Substitutions in an antibody Fv against an Lrp/AsnC family regulator

The target is an Lrp/AsnC family transcriptional regulator from the Terrabacteria group.

Target sequence: MKAYMFINAMRGQSLALTKAIRVVGGVTGADAITGDYDIVAMVEARDLADLRTTMAGVQAIDGILKTTTCMVLSD

Starting Fv, with heavy (H:) and light (L:) chains each numbered sequentially: VH: EVQLVESGGGLVQPGGSLRLSCAASGFTLTSRFIHWVRQAPGKGLEWVGAILPLVGDTNYADSVKGRFTISADTSKNTAYLQMNSLRAEDTAVYYCARLVIPRGKPRLYYWGQGTLVTVSS VL: DIQMTQSPSSLSASVGDRVTITCRASQVIKSFLAWYQQKPGKAPKLLIYAASNLASGVPSRFSGSGSGTDFTLTISSLQPEDFATYYCQQLYIFPYTFGQGTKVEIK

All structures and binding outcomes described here are computational estimates, and none has been measured.

1. Suppose L:Y92R is introduced into CDR-L3 of the starting design. What happens to its binding? Prediction: It probably weakens. The substitution trades an aromatic ring for a long, positively charged side chain. Neither the starting design nor the mutant settles into a reliable pose on the target, so there are no contacts to explain the difference. The starting design remains the reference, the best design so far, on which the next mutant is built.

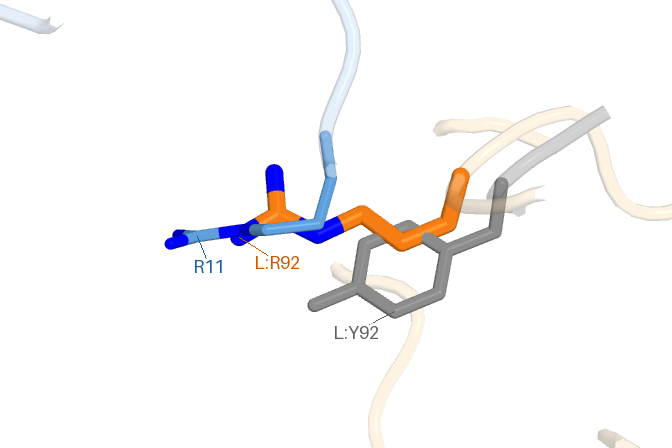
L:Y92R near target R11, with the old side chain in gray, the new one in orange and target residues in blue. Each close-up shows one of several predicted models, with close polar atoms joined by dashes; the text follows the consensus of the predictions, so the two can differ.

2. Does H:G104D in CDR-H3 improve binding, or is it a liability? Prediction: It improves binding. The Fv now adopts a defined pose, although H:D104 itself makes no consistent contact with the target. The benefit may be indirect: glycine allows many backbone conformations, and replacing it could restrict the loop to shapes that suit the target. This mutant becomes the reference.

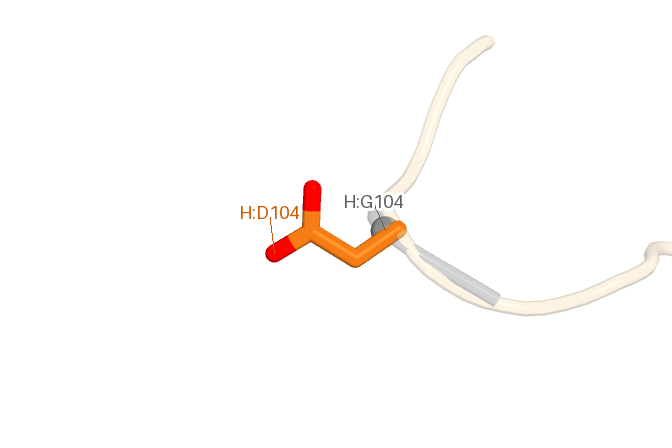
H:G104D, with no target residue close enough to be drawn.

3. Is the L:Y92N mutant going to bind the target worse? Prediction: Yes, worse. In the reference, the ring of L:Y92 lies against target R11. The shorter asparagine only grazes target M10 and R11. It probably gives up the broad surface that tyrosine offers the arginine, and it brings no negative charge to compensate. The reference keeps L:Y92.

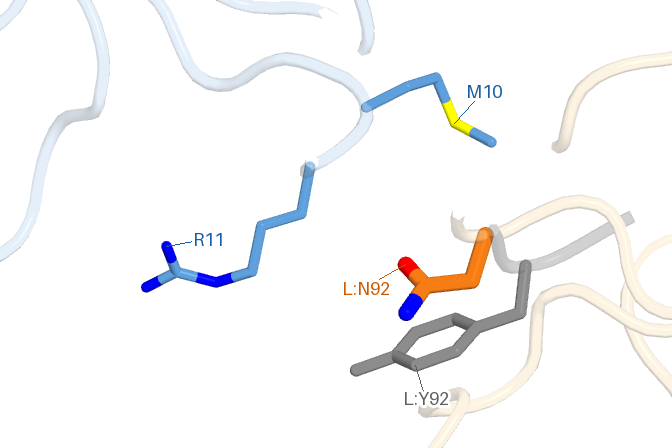
L:Y92N beside target M10 and R11.

4. What if H:V55R in CDR-H2 and L:Y96S in CDR-L3 are introduced together? Prediction: Binding likely weakens a great deal. In the reference, H:V55 rests on K19 and A20 of a target helix, and L:Y96 hydrogen-bonds to target Q13. The mutant has no dependable pose. Arginine would put a positive charge beside target K19, while serine may be too short to reach where tyrosine does. Either could be responsible, and neither is kept.

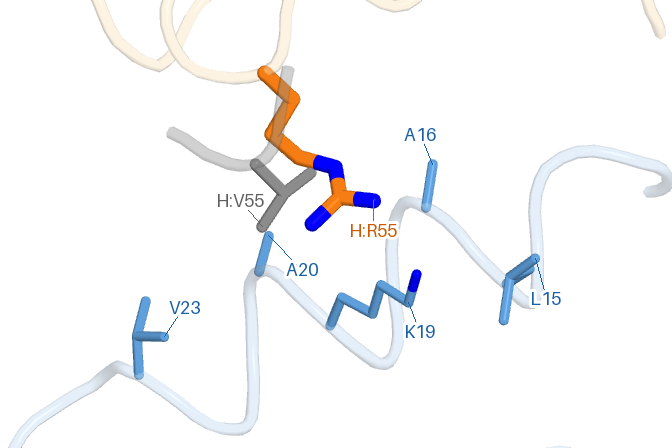
H:V55R with target L15, A16, K19, A20 and V23.

5. Does pairing H:R32K in CDR-H1 with H:V55D help binding, or hurt it? Prediction: It hurts badly. H:R32 in the reference hydrogen-bonds to the backbone of target A60 and leans on target D62, while H:V55 covers target K19 and A20. With both replaced, the pose becomes uncertain. Lysine keeps the charge of arginine but lacks its flat guanidinium group. Aspartate might in principle pair with target K19, but it is a poor partner for the methyl group of A20. The two effects cannot be separated, and the reference stands.

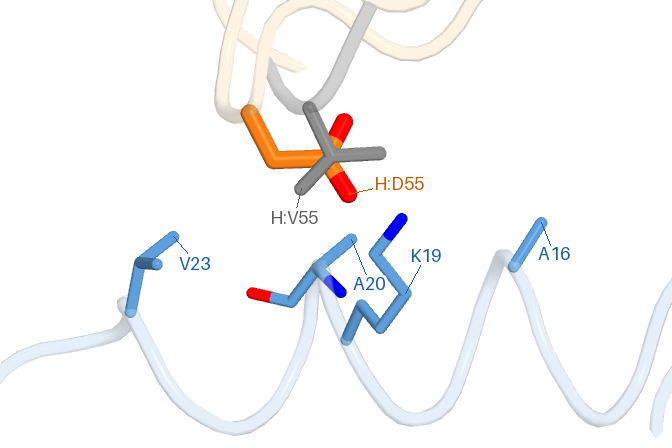
H:V55D with target A16, K19, A20 and V23.

6. Will the H:D57G mutant, altered in CDR-H2, bind the target worse? Prediction: Yes, far worse. H:D57 sits against A16 on the target helix, and with glycine in its place the Fv no longer docks in a well-defined way. Removing the side chain takes away that contact and may also loosen the loop that presents H:L54 and H:V55. The result does not establish that the negative charge is needed. The substitution is dropped.

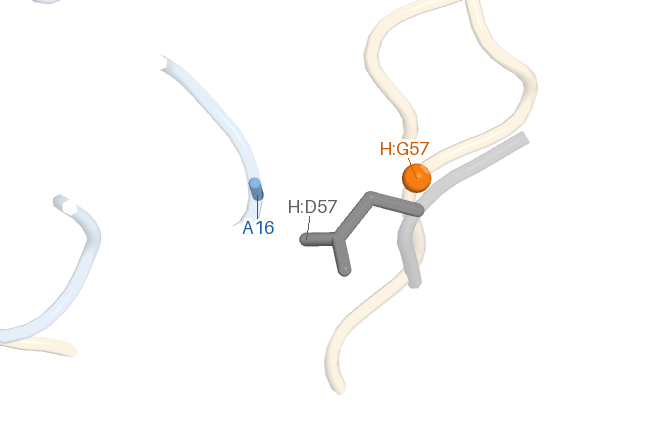
H:D57G next to target A16.

7. Suppose CDR-H3 carries H:I101M. How does binding respond? Prediction: Probably with little change at all. H:I101 contacts target M10, whereas the longer, unbranched methionine lies against target D62. Nearby, H:R103 loses its hydrogen bond to the backbone of target Q59. The contacts seem to be rearranged without a net gain, so the reference keeps isoleucine.

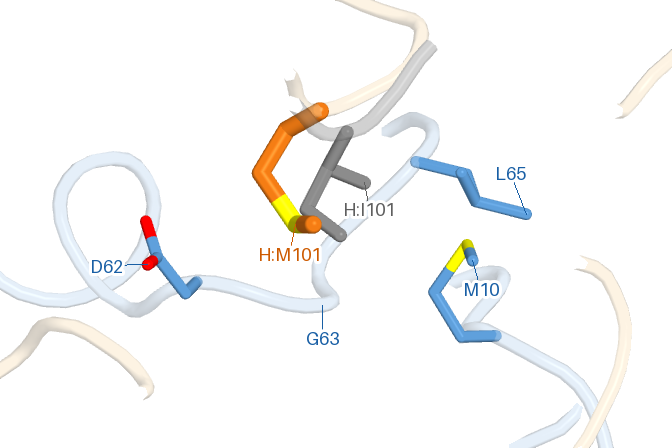
H:I101M among target M10, D62, G63 and L65.

8. Is the combination of H:L52Y in CDR-H2 and L:F32L in CDR-L1 an asset or a liability? Prediction: It is a serious liability. In the reference, H:L52 just brushes target L17 and A20, and L:F32 packs against target M10 and L65. No trustworthy pose emerges for the mutant. Tyrosine may be too bulky for the space beside the helix, or leucine may cover the hydrophobic M10 and L65 less well than a phenyl ring does. Both substitutions are discarded.

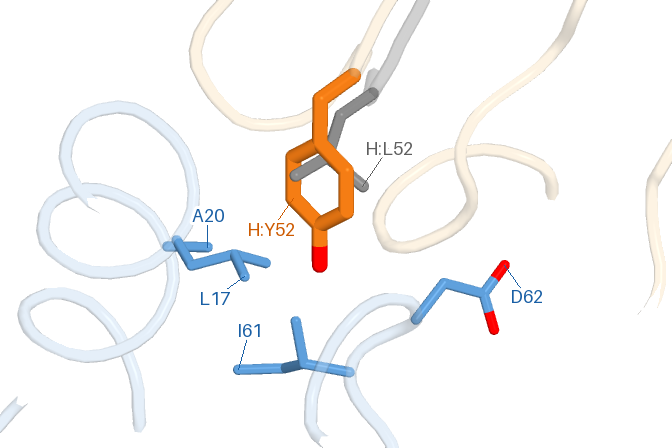
H:L52Y with target L17, A20, I61 and D62.

9. Is binding going to be worse with L:F94L in CDR-L3? Prediction: Yes, much worse. The ring of L:F94 packs against Q13 in a target loop, and the leucine mutant cannot be placed on the target with confidence. Both side chains are hydrophobic, which suggests that the size or flat face of the ring matters here. L:F94 stays.

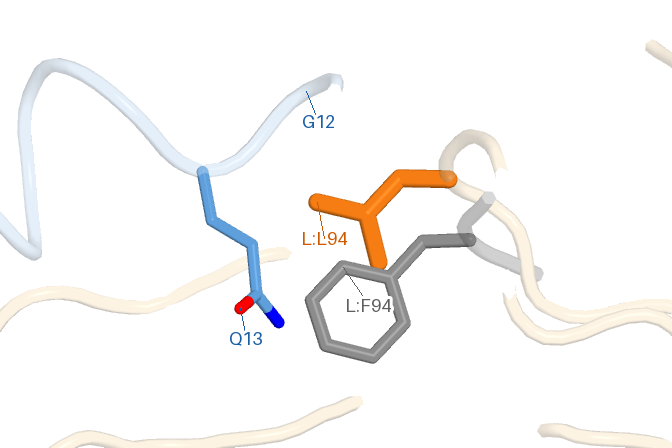
L:F94L beside target G12 and Q13.

10. Suppose H:R32Q and L:Y92E are made together. What happens to binding? Prediction: It likely improves. L:E92 lies against target R11 as the tyrosine did, and adds a salt bridge to it. H:Q32 preserves the hydrogen bond to the backbone of target A60, a job that a neutral amide can also do, but gives up the packing on target D62. Elsewhere, the salt bridge from H:R98 to target D62 and the contact of H:I101 with target M10 disappear. Charge pairing with R11 is an appealing explanation, consistent with the poorer predictions for arginine and asparagine at L:92, but neither substitution is tested alone. Both enter the new reference.

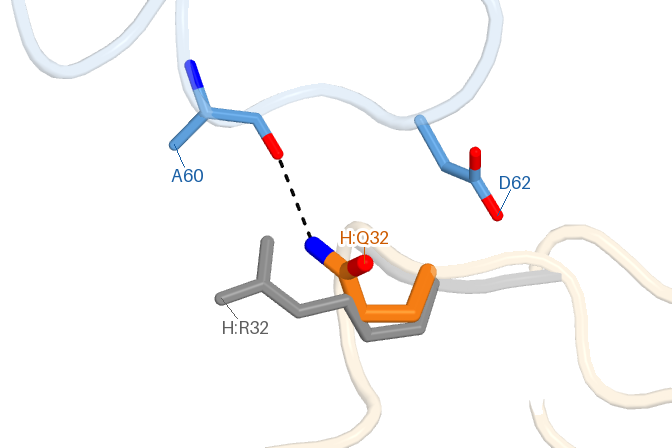
H:R32Q with target A60 and D62.

11. Do H:L54Q in CDR-H2 and L:I93K in CDR-L3 improve binding, or are they a liability? Prediction: They are a major liability. H:L54 covers a hydrophobic patch formed by target A20, V23 and I61. Glutamine still touches V23 and hydrogen-bonds to the backbone of A20, but loses the packing on A20 and I61. L:K93 lies on target R11 as isoleucine did, now bringing like charges together. The mutant also gains a salt bridge from H:D57 to target K19 and a contact from H:I101 to target M10. These additions apparently cannot offset poorer hydrophobic packing, charge repulsion or both, and the reference is unchanged.

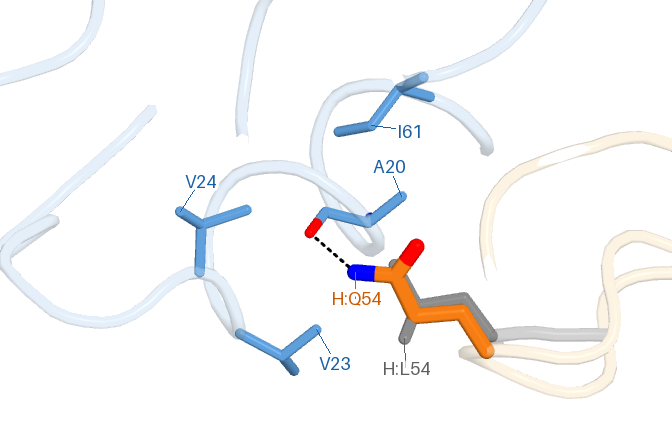
H:L54Q with target A20, V23, V24 and I61.

12. Is the H:L99S mutant, changed near the base of CDR-H3, going to bind worse? Prediction: Yes, by a wide margin. H:L99 has no persistent contact with the target, while serine forms a hydrogen bond to target D62, so the contacts do not account for the loss. One possibility is that leucine supports the loop from within the Fv. The leucine is retained.

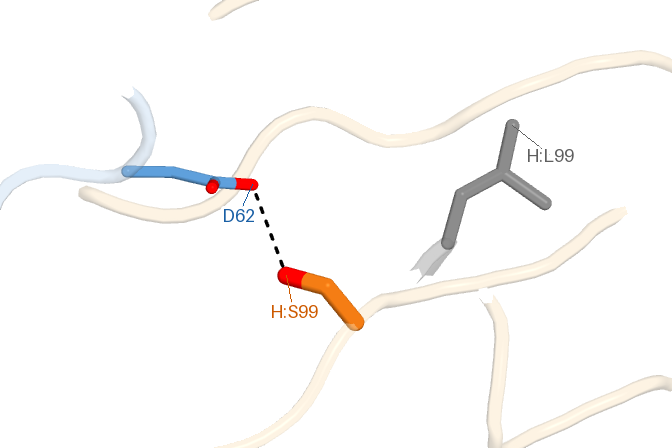
H:L99S near target D62.

13. What happens to binding if H:D57S is introduced? Prediction: It likely strengthens. Aspartate packs on target A16, whereas serine only skims target Q13 and A16, and neighboring H:N59 gains a hydrogen bond to target Q13. A small neutral side chain may let CDR-H2 settle more comfortably and avoid partly burying a charge against alanine. Unlike the glycine of mutant 6, serine also keeps some restraint on the backbone. H:D57S is carried forward in the reference.

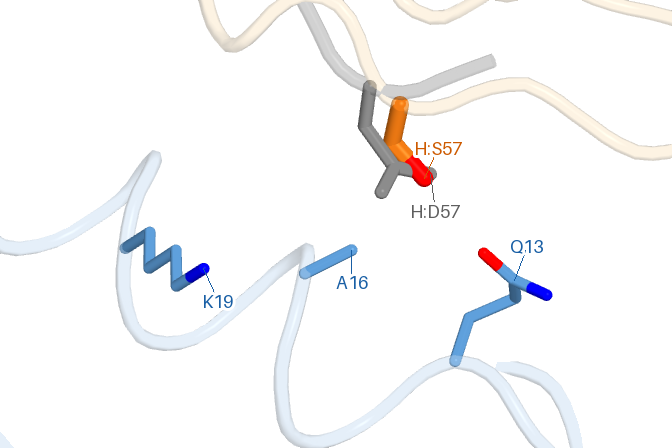
H:D57S with target Q13, A16 and K19.

14. Do H:P102Y in CDR-H3 and L:F32Y in CDR-L1 together help binding, or hinder it? Prediction: They hinder it. The two positions swap roles at L65, on a target strand. H:Y102 packs on this leucine, which proline hardly reached, while L:Y32 retains only a glancing contact where phenylalanine packed well. H:R103 also loses its hydrogen bond to the backbone of target Q59. Removing proline may reshape CDR-H3, or the added hydroxyl at L:32 may suit the nonpolar site poorly. Neither substitution is adopted.

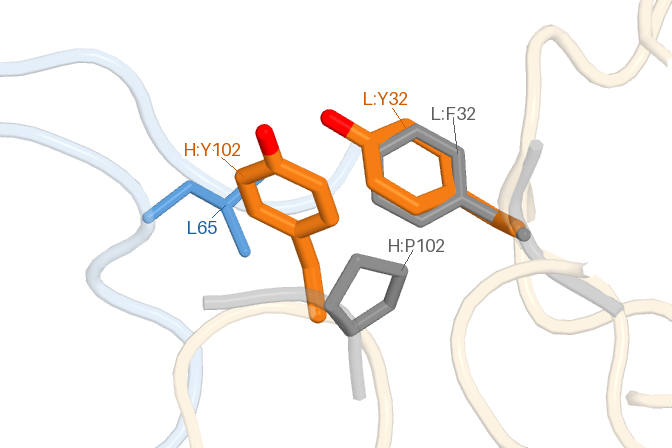
L:F32Y and H:P102Y around target L65.

15. Will a mutant with both H:S57T and L:F94L bind the target worse? Prediction: Yes, far worse. Threonine packs on target A16 more fully than serine, but L:L94 contacts target G12 in place of the M10 and Q13 that phenylalanine covers. The wider interface shifts too. H:F33 moves from target M10 to L17, H:L52 meets target A16 and H:I101 meets target M10, while H:Q32 loses its bond to the backbone of target A60 and L:I93 leaves target R11. Since L:F94L alone has a similarly poor prediction in mutant 9, it is the likelier cause, and the effect of threonine remains unknown. The reference stays as it is.

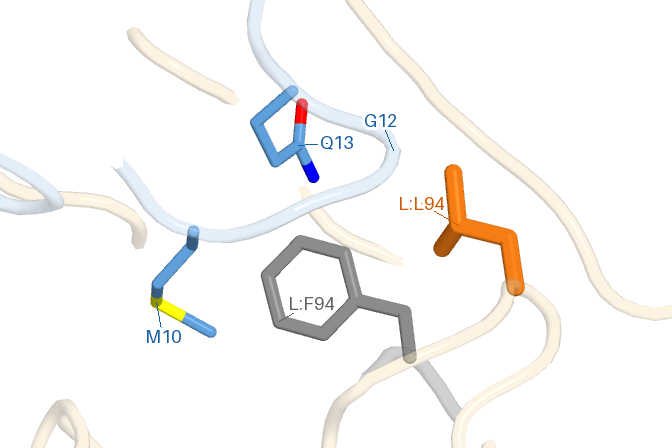
L:F94L with target M10, G12 and Q13.

16. Suppose L:Y96F is introduced into CDR-L3. What does binding do? Prediction: It likely improves. Both rings pack on target M10, and removing the hydroxyl may give the methionine a more fitting nonpolar neighbor. The contact changes occur elsewhere: H:R107 gains hydrogen bonds to the backbone of target Q59 and A60, while H:F33 loses its contact with target M10 and H:N59 its bond to target Q13. A small repositioning of the Fv could therefore contribute. This mutant becomes the reference.

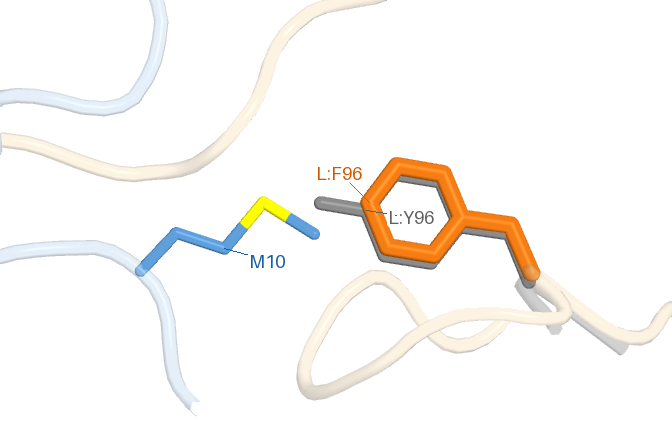
L:Y96F against target M10.

17. Does H:L54M improve binding, or is it a liability? Prediction: Neither; it is about neutral. Leucine contacts target A20 and V23 in the current reference, and methionine contacts target A20 and I61. Each covers part of the same hydrophobic patch, which probably explains their similar showing. The reference keeps H:L54.

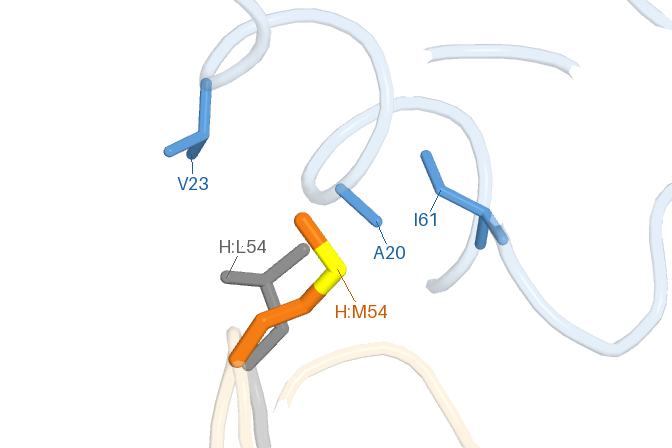
H:L54M with target A20, V23 and I61.

The best design overall is mutant 16, which carries H:R32Q, H:D57S, H:G104D, L:Y92E and L:Y96F. It has a confidently modelled interface and is predicted to bind far better than the starting Fv.

Final sequence: VH: EVQLVESGGGLVQPGGSLRLSCAASGFTLTSQFIHWVRQAPGKGLEWVGAILPLVGSTNYADSVKGRFTISADTSKNTAYLQMNSLRAEDTAVYYCARLVIPRDKPRLYYWGQGTLVTVSS VL: DIQMTQSPSSLSASVGDRVTITCRASQVIKSFLAWYQQKPGKAPKLLIYAASNLASGVPSRFSGSGSGTDFTLTISSLQPEDFATYYCQQLEIFPFTFGQGTKVEIK

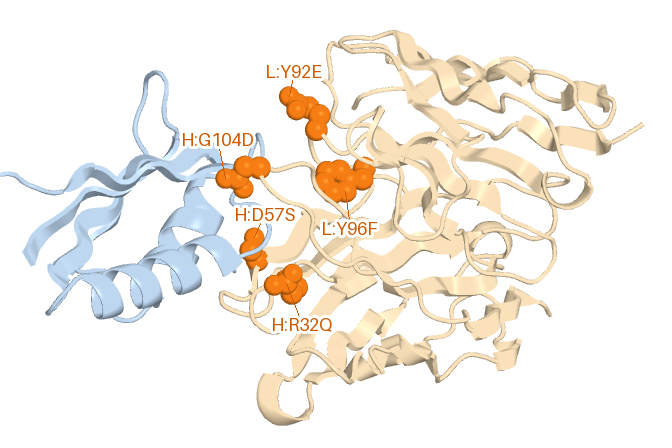
The final complex, with the target in pale blue, the binder in pale orange and side chains that differ from the start as orange spheres.

What does this target want from a binder? On the light chain, the predictions favor aromatic rings without hydroxyls: L:F94 against target M10 and Q13, L:F96 against M10 and, less certainly, L:F32 against L65. At target R11 they favor the acidic L:E92 with the nonpolar L:I93 beside it, although that evidence comes largely from paired substitutions.

On the target helix bearing K19, A20 and V23, the predictions favor hydrophobic side chains, with leucine or methionine at H:54 and valine at H:55, and a small neutral serine at H:57.

From target Q59 to L65, the modelled binder relies heavily on hydrogen bonds to the backbone. H:Q32 reaches target A60, H:R103 reaches Q59, and H:R107 reaches Q59, A60 and I61. H:S31 and H:F33 hydrogen-bond with target D62, and H:D104 pairs backbone to backbone with target L65.

The predictions argue against glycine at H:57 or H:104, leucine at L:94, serine at H:99, and arginine or asparagine at L:92. More tentatively, they discourage positive charges next to target R11 and polar or charged replacements at H:54 and H:55. They also give little reason to trade hydrophobic packing or possible loop support for an extra hydrogen bond.